Q: The target is a tail assembly chaperone from an unclassified Caudoviricetes phage: MSKVSVSLEAYNELNKILDDYYNLMPYSFAGAYKLRAIQGIYNEEVKLEAISPEEAVKAICLGFEVMSREEQFLNKIEKELEELITERESFLNGNPVNNKRLRTIDDRLDTYKYILKIWKEIYAPNSKVFTE

The starting design is a 64-residue minibinder: NPELLDPDIDFKKSSDSKLIDLVISYEDALPTGNPEITKRYKQAKEELIKRLGGSRPRIEALFQ

Predicted structure:
Amino acid sequence: MSKVSVSLEAYNELNKILDDYYNLMPYSFAGAYKLRAIQGIYNEEVKLEAISPEEAVKAICLGFEVMSREEQFLNKIEKELEELITERESFLNGNPVNNKRLRTIDDRLDTYKYILKIWKEIYAPNSKVFTE
Amino acid sequence: NPELLDPDIDFKKSSDSKLIDLVISYEDALPTGNPEITKRYKQAKEELIKRLGGSRPRIEALFQ
């Protein structure tokens, strides 16, 4: 499997972390600094702003590269969709008497789902759309 | 390091942080040629590989 695709900010952040650990362990064998970086992530000794701890560990293990602009767009759309789903759930739990607001949220959800569908049809034709 | 040969070490019960400590310490001790060190290194490494998940060949590359 290929390297982990990460944002430019995460790429720079991961390289900085790895450089810091490499410089702290001058007597380490090759790769020991990467294990120490993973340990630092597990122990919350490393501040991660651009990437989750789970994805950072995966990136260090598999190697990482800057994601394409197409992948960045897809991730942005998926993040917006997740935020709308959360907003919808919060709204419903608040006993929503205002159906106009709910319809507005649902219209935005449908719009992002459609954008995601079109994006995948155009830019990822070999994606897992047909896993069967 | 006499702790590395402690018979009570259970790699499966060790925290992720402790397991990484052990793997690195065992690797650093491999040049001693002690066969028990080599054995425990392989066991600790195997447990760490399981916890990291993903592609085994990629994870093993960390030790190069």
């Amino acid at each position: 499997m290929s390297k982990v695709s990460v944002s430019l900010e995460a790429y720079n952040e991961l390289n900085k972390i790895l450089d810091d650990y490499y410089n702290l362990m001058p007597y380490s064998f090759a790769g020991a600094y990467k294990l120490r970086a993973i340990q630092g992530i597990y122990n919350e000794e490393v501040k991660l702003e651009a990437i989750s701890p789970e994805e950072a560990v995966k990136a260090i293990c598999l190697g990482f590269e800057v994601m394409s602009r197409e992948e960045q767009f897809l991730n942005k759309i998926e993040k917006e969709l997740e935020e709308l789903i959360t907003e919808r759930e919060s709204f419903l739990n608040g006993n929503p008497v205002n159906n106009k607001r709910l319809r507005t949220i649902d219209d935005r959800l449908d719009t992002y789902k459609y954008i995601l569908k079109i994006w995948k049809e155009i830019y990822a034709p070999n994606s897992k759309v047909f896993t069967e | 390091n006499p702790e590395l040969l402690d018979p009570d070490i259970d790699f499966k019960k060790s925290s992720d942080s402790k397991l990484i400590d052990l793997v690195i310490s065992y690797e650093d001790a491999l040049p001693t040629g002690n066969p028990e060190i080599t054995k425990r290194y392989k066991q600790a490494k195997e447990e760490l590989i399981k916890r990291l998940g993903g592609s085994r060949p990629r994870i093993e590359a960390l030790f190069q």

How does it sit on the target?

A: All structures and binding outcomes here are computational estimates, not measurements. The binder's first helix lays I20 and I24 against target L35 and its neighbours. Binder S17 hydrogen-bonds to target Q39 and N43, while binder D21 bonds to that same Q39 and forms a salt bridge with target R36. At either end, binder D16 meets target Y42, and binder E27 and D28 meet target F29. From the other helices, L52, L62 and F63 cover a patch including target L35 and C61, and R58 reaches the backbone of target M1.

Q: Does S17->N + D28->S leave binding better or worse than in this parent?

A: Worse, by prediction. Binder S17 bonded to target Q39 and N43, and binder D28 rested on target F29, but the mutant cannot be placed reliably. Asparagine may be too long to reproduce serine's bonds, though either change could be responsible.

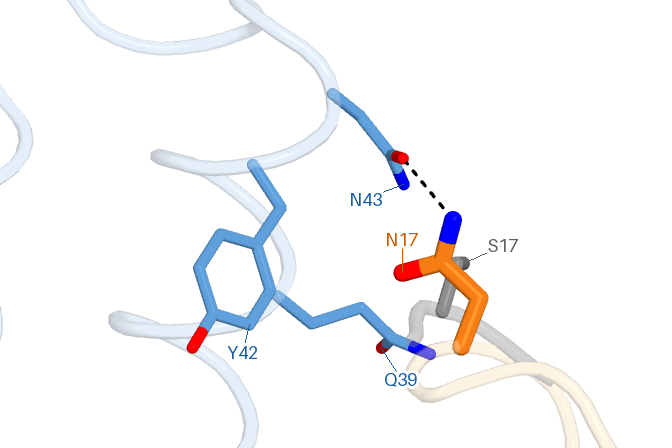
Binder S17->N near target Q39, Y42 and N43, with the old side chain gray, the new one orange and target residues blue. Each close-up shows one of several predicted models, with close polar atoms joined by dashes; the text goes by what most predictions agree on, which may be fewer bonds.

Q: Might E27->I + I59->P make this a weaker binder?

A: Yes, a far weaker one is predicted, with no dependable binding arrangement. Binder E27 lay against target F29, while binder I59 only grazed target C61. Proline lacks a backbone amide hydrogen, so it may disrupt the third helix even from such a marginal position.

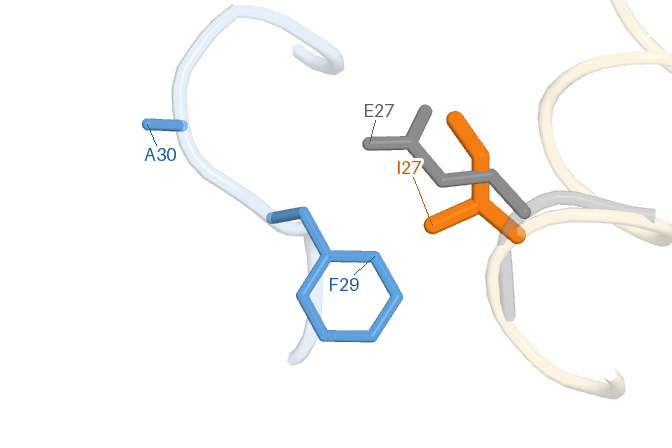
Binder E27->I overlaid on the parent's pose, beside target F29 and A30.

Q: Does I20->M + I24->E gain or lose affinity?

A: It loses a great deal of predicted affinity, and its placement is uncertain. Both isoleucines gripped target L35 in the middle of the interface. A flexible methionine and a charged glutamate probably replace that compact, nonpolar surface poorly.

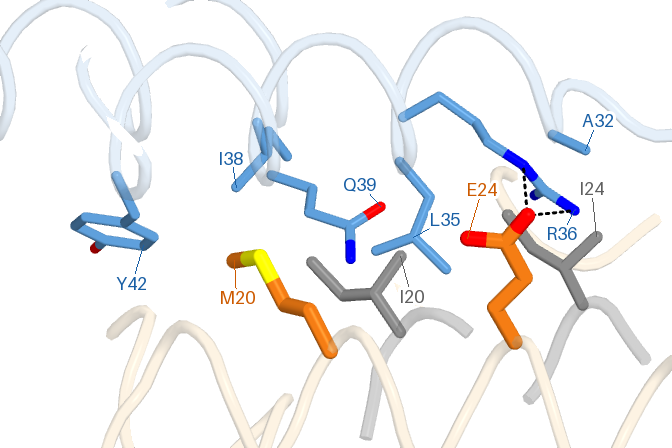
Binder I20->M + I24->E among target L35, R36, I38 and Q39.

Q: Should D21->P + E27->Y go into affinity maturation?

A: No; it is expected to undermine binding severely, and no convincing complex emerges. Proline removes the carboxylate that engaged target R36 and Q39, and may distort the first helix. Whether tyrosine suits the spot beside target F29 remains unclear.

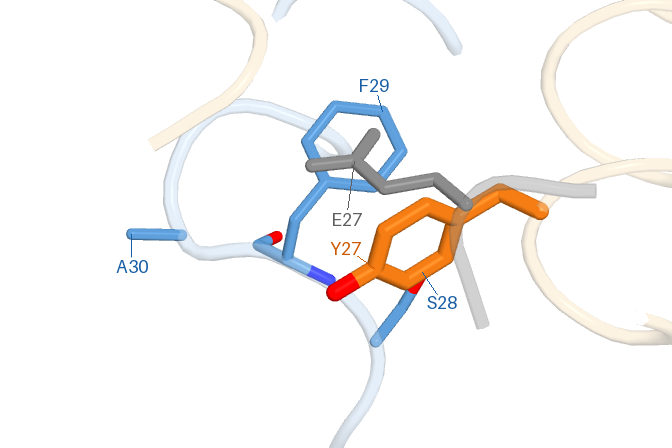
Binder E27->Y beside target S28, F29 and A30.

Q: What's the effect of D16->V + Q64->E on binding?

A: Positive, as modelled, so this mutant becomes the parent. Binder V16 keeps the contact with target Y42, and a nonpolar side chain plausibly suits that ring better than aspartate. Binder E64 only brushes target A30, much as glutamine did. Elsewhere, binder I59 replaces binder L62 against target C61, and binder I20 leaves target Y42. Neither change can be credited alone.

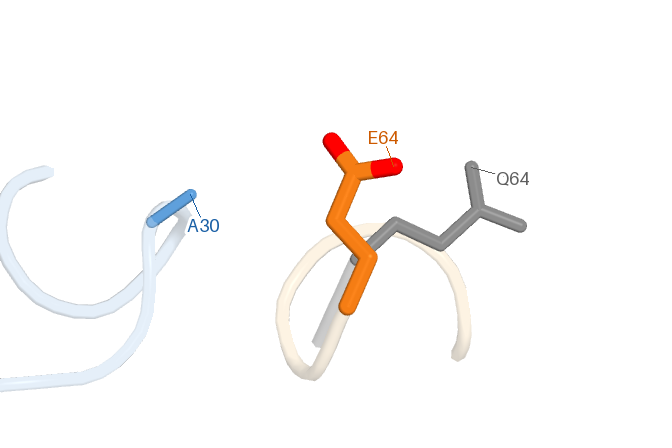
Binder Q64->E beside target A30.

Q: Is I24->R + L52->M worse at binding than the new parent?

A: Yes, far worse in the prediction, with no trustworthy pose. Binder I24 nestled among target F29, L35 and R36, and binder L52 against target I38 and C61. Arginine would bring bulk and positive charge next to target R36, a likely source of repulsion.

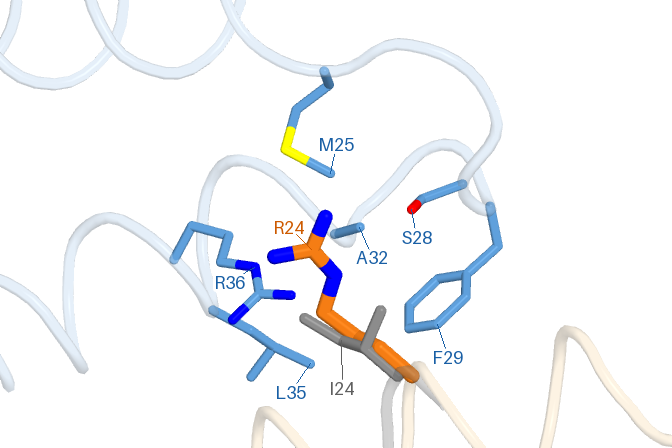
Binder I24->R overlaid on the parent's pose, among target F29, L35 and R36.

Q: Tell me whether E27->A + R56->I leaves binding better or worse.

A: Better, by computation, and both changes carry forward. Binder A27 still meets target F29, suggesting that a methyl group suffices there. In the loop, binder R56 had no lasting contact, whereas I56 leans on target L62. The binder's own L62 also returns to target C61.

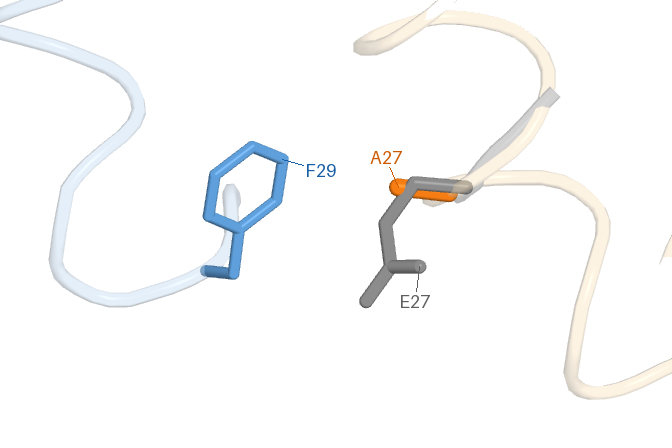
Binder E27->A beside target F29.

Q: Would L52->K + R58->G make the binder weaker?

A: Yes, it is predicted to be weaker. Binder K52 hydrogen-bonds to target Y42 but gives up leucine's packing against target I38 and C61. Binder G58 scarcely reaches target L62, where arginine rested, and glycine may loosen the helix. The new bond apparently cannot repay those losses.

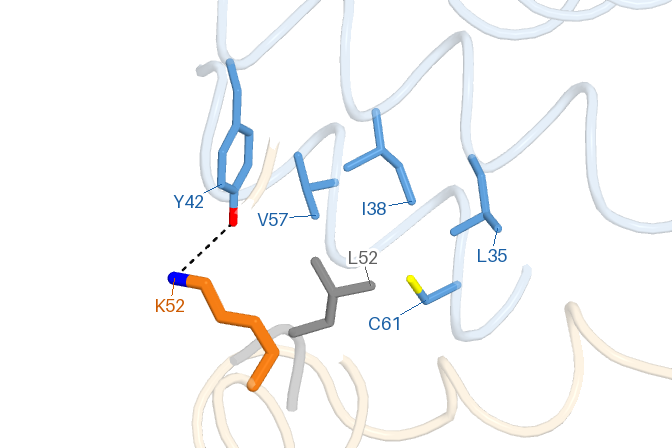
Binder L52->K among target I38, Y42 and C61.

Q: Does I24->E + P57->V gain or lose affinity against the parent?

A: It loses predicted affinity. Binder E24 forms a salt bridge with target R36 and a hydrogen bond to target S28, but lacks isoleucine's contacts with target F29 and L35. Binder V57 retains little of proline's contact with target M1. Nonpolar packing may be worth more here than added polar bonds.

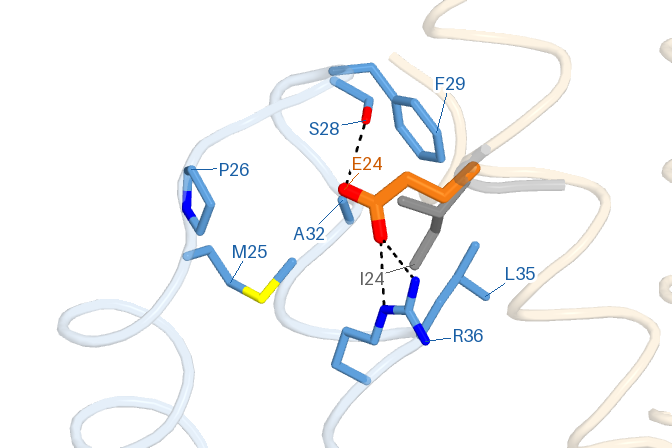
Binder I24->E among target S28, F29, L35 and R36.

Q: Does I24->F + E64->A belong in affinity maturation?

A: No; computed binding falls sharply. Binder F24 keeps isoleucine's partners and adds target A32, position 64 stays peripheral, and binder L62 loses target C61. These contacts hardly explain so large a drop, though the ring may be too bulky to seat well.

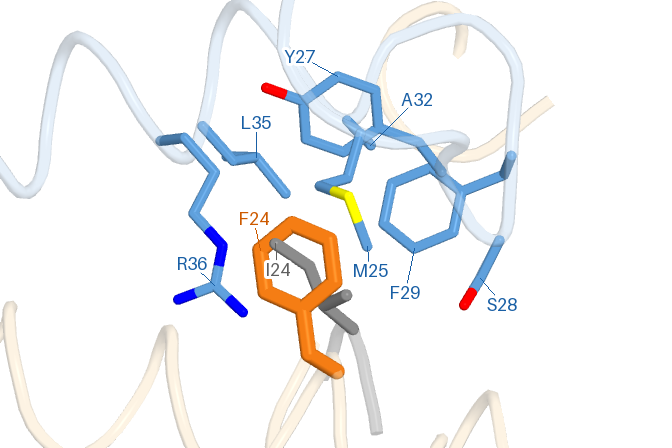
Binder I24->F among target F29, A32, L35 and R36.

Q: How does I24->H + R58->W affect binding?

A: Negatively, and the predicted loss is large. Binder H24 bonds to the backbone of target A32 but leaves target F29. Binder W58 adds contacts with target M1 and C61, while binder L62 loses target L35. The new rings may gain their contacts at the expense of the central fit.

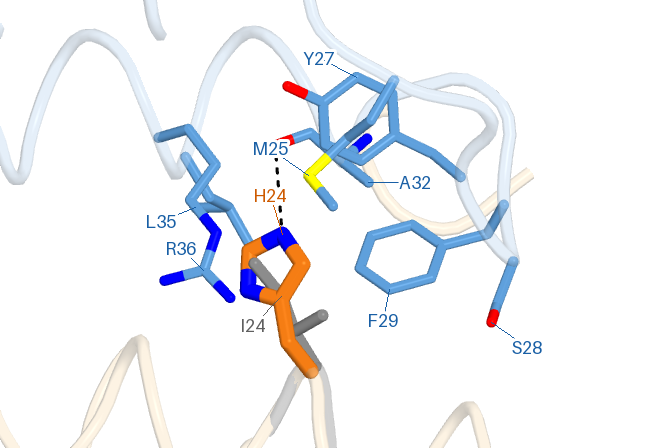
Binder I24->H among target Y27, A32, L35 and R36.

Q: Is L48->V + L52->W worse at binding than the parent?

A: Yes, it is modelled as worse. In the binder's second helix, V48 loses leucine's faint contact with target L35, and W52 keeps target I38 but trades target C61 for V57. Tryptophan may be too large for leucine's place.

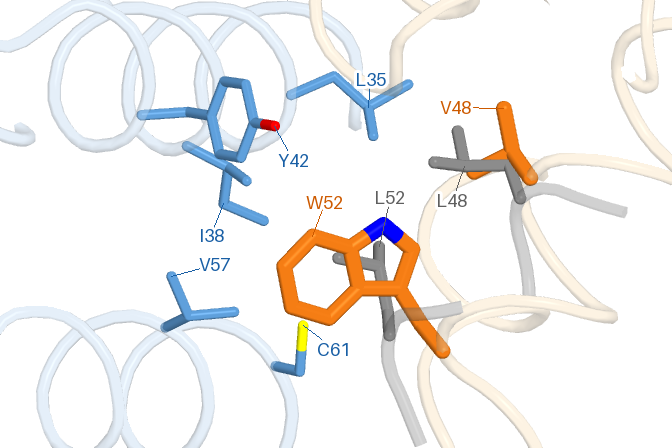
Binder L48->V + L52->W near target L35, I38, V57 and C61.

Q: Is binding better or worse with I20->N + F63->W?

A: Much worse, the prediction says, and the mutant finds no clear position. Binder I20 covered target L35, I38 and Q39, and binder F63 also touched that leucine. Asparagine probably matches this largely nonpolar patch badly, and tryptophan could crowd it.

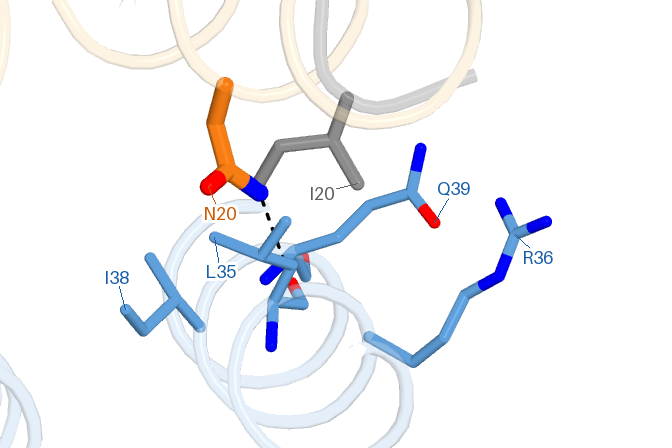
Binder I20->N among target L35, I38 and Q39.

Q: Might V23->E + L62->V give a weaker binder?

A: Yes, it is expected to be far weaker. The shorter binder V62 keeps target L35 and C61 but no longer reaches target K34. Binder E23, like valine, only skims target F29 and L35, yet a charge beside those nonpolar residues could be costly.

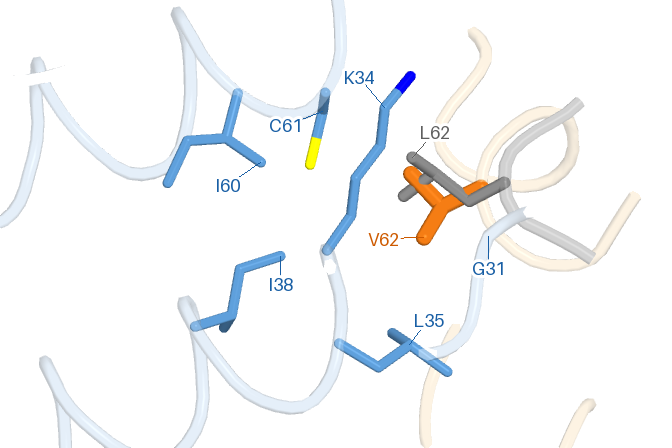
Binder L62->V near target K34, L35 and C61.

Q: Explain whether V16->W + D21->I gains or loses affinity.

A: It loses heavily in computed affinity, leaving no reliable pose to inspect. Isoleucine cannot make binder D21's salt bridge to target R36 or its hydrogen bond to target Q39. Tryptophan may also fit less neatly than valine against target Y42.

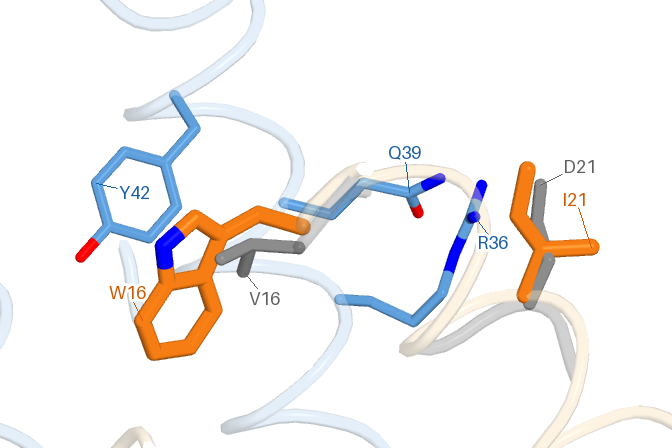
Binder V16->W + D21->I near target R36, Q39 and Y42.

Q: Should V16->I + I56->N go into affinity maturation?

A: Yes; it is predicted to boost binding and becomes the parent. Binder I16 stays on target Y42, perhaps covering it more fully than valine. Loop position 56 switches from target L62 to M1. Binder R58 gains a bond to the backbone of target M1 and a contact with target K3, while binder L52 loses target I38. Either change could account for the gain.

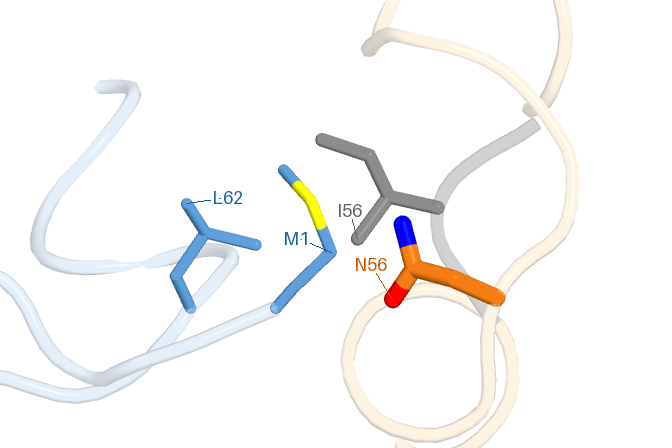
Binder I56->N near target M1 and L62.

Q: What's the effect of D21->N + L52->N?

A: Negative, and strongly so in the prediction. Binder N21 still hydrogen-bonds to target R36 and Q39, but a neutral amide cannot form aspartate's salt bridge. Binder N52 hardly reaches target C61, where leucine sat. Both losses may matter.

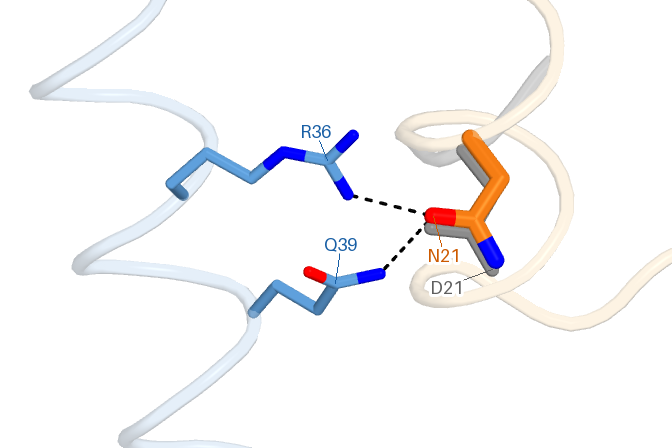
Binder D21->N beside target R36 and Q39.

Q: Which design ranks highest overall?

A: The one carrying D16->I + E27->A + R56->N + Q64->E. It is predicted to bind far better than the start, with a confidently modelled interface: NPELLDPDIDFKKSSISKLIDLVISYADALPTGNPEITKRYKQAKEELIKRLGGSNPRIEALFE

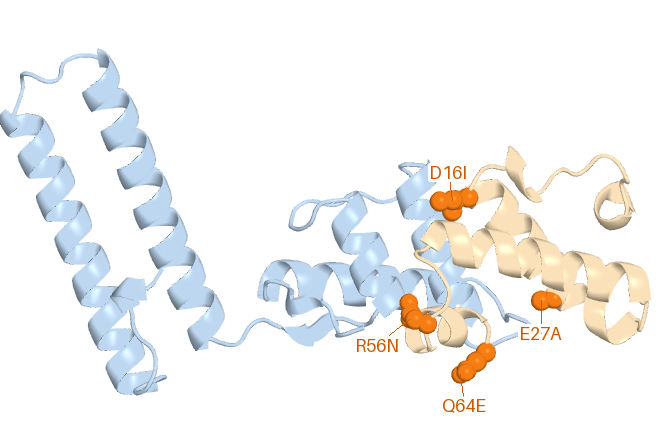
The final complex, with the target pale blue, the binder pale orange and side chains that differ from the start as orange spheres.

Q: What does this target want from a binder?

A: The changes came in pairs, so preferences at single positions are inferences. The predictions favor a closely fitted nonpolar core: binder I20 on target L35 and I38, binder I24 against target F29 and R36, and binder L52, L62 and F63 over the patch around target L35 and C61. Beside it, they favor keeping the small, polar binder S17 for target Q39 and N43, and the negatively charged binder D21 for target R36.

At the edges, they favor valine or isoleucine at binder position 16 against target Y42, alanine at 27 against target F29, and binder N56 and R58 by target M1. Binder E64 reaches target A30 through its backbone, so its side chain's role is less clear. The predictions disfavor proline or glycine in the helices, polar or charged replacements in the core, and larger rings at binder positions 24 and 52, even when these make new contacts.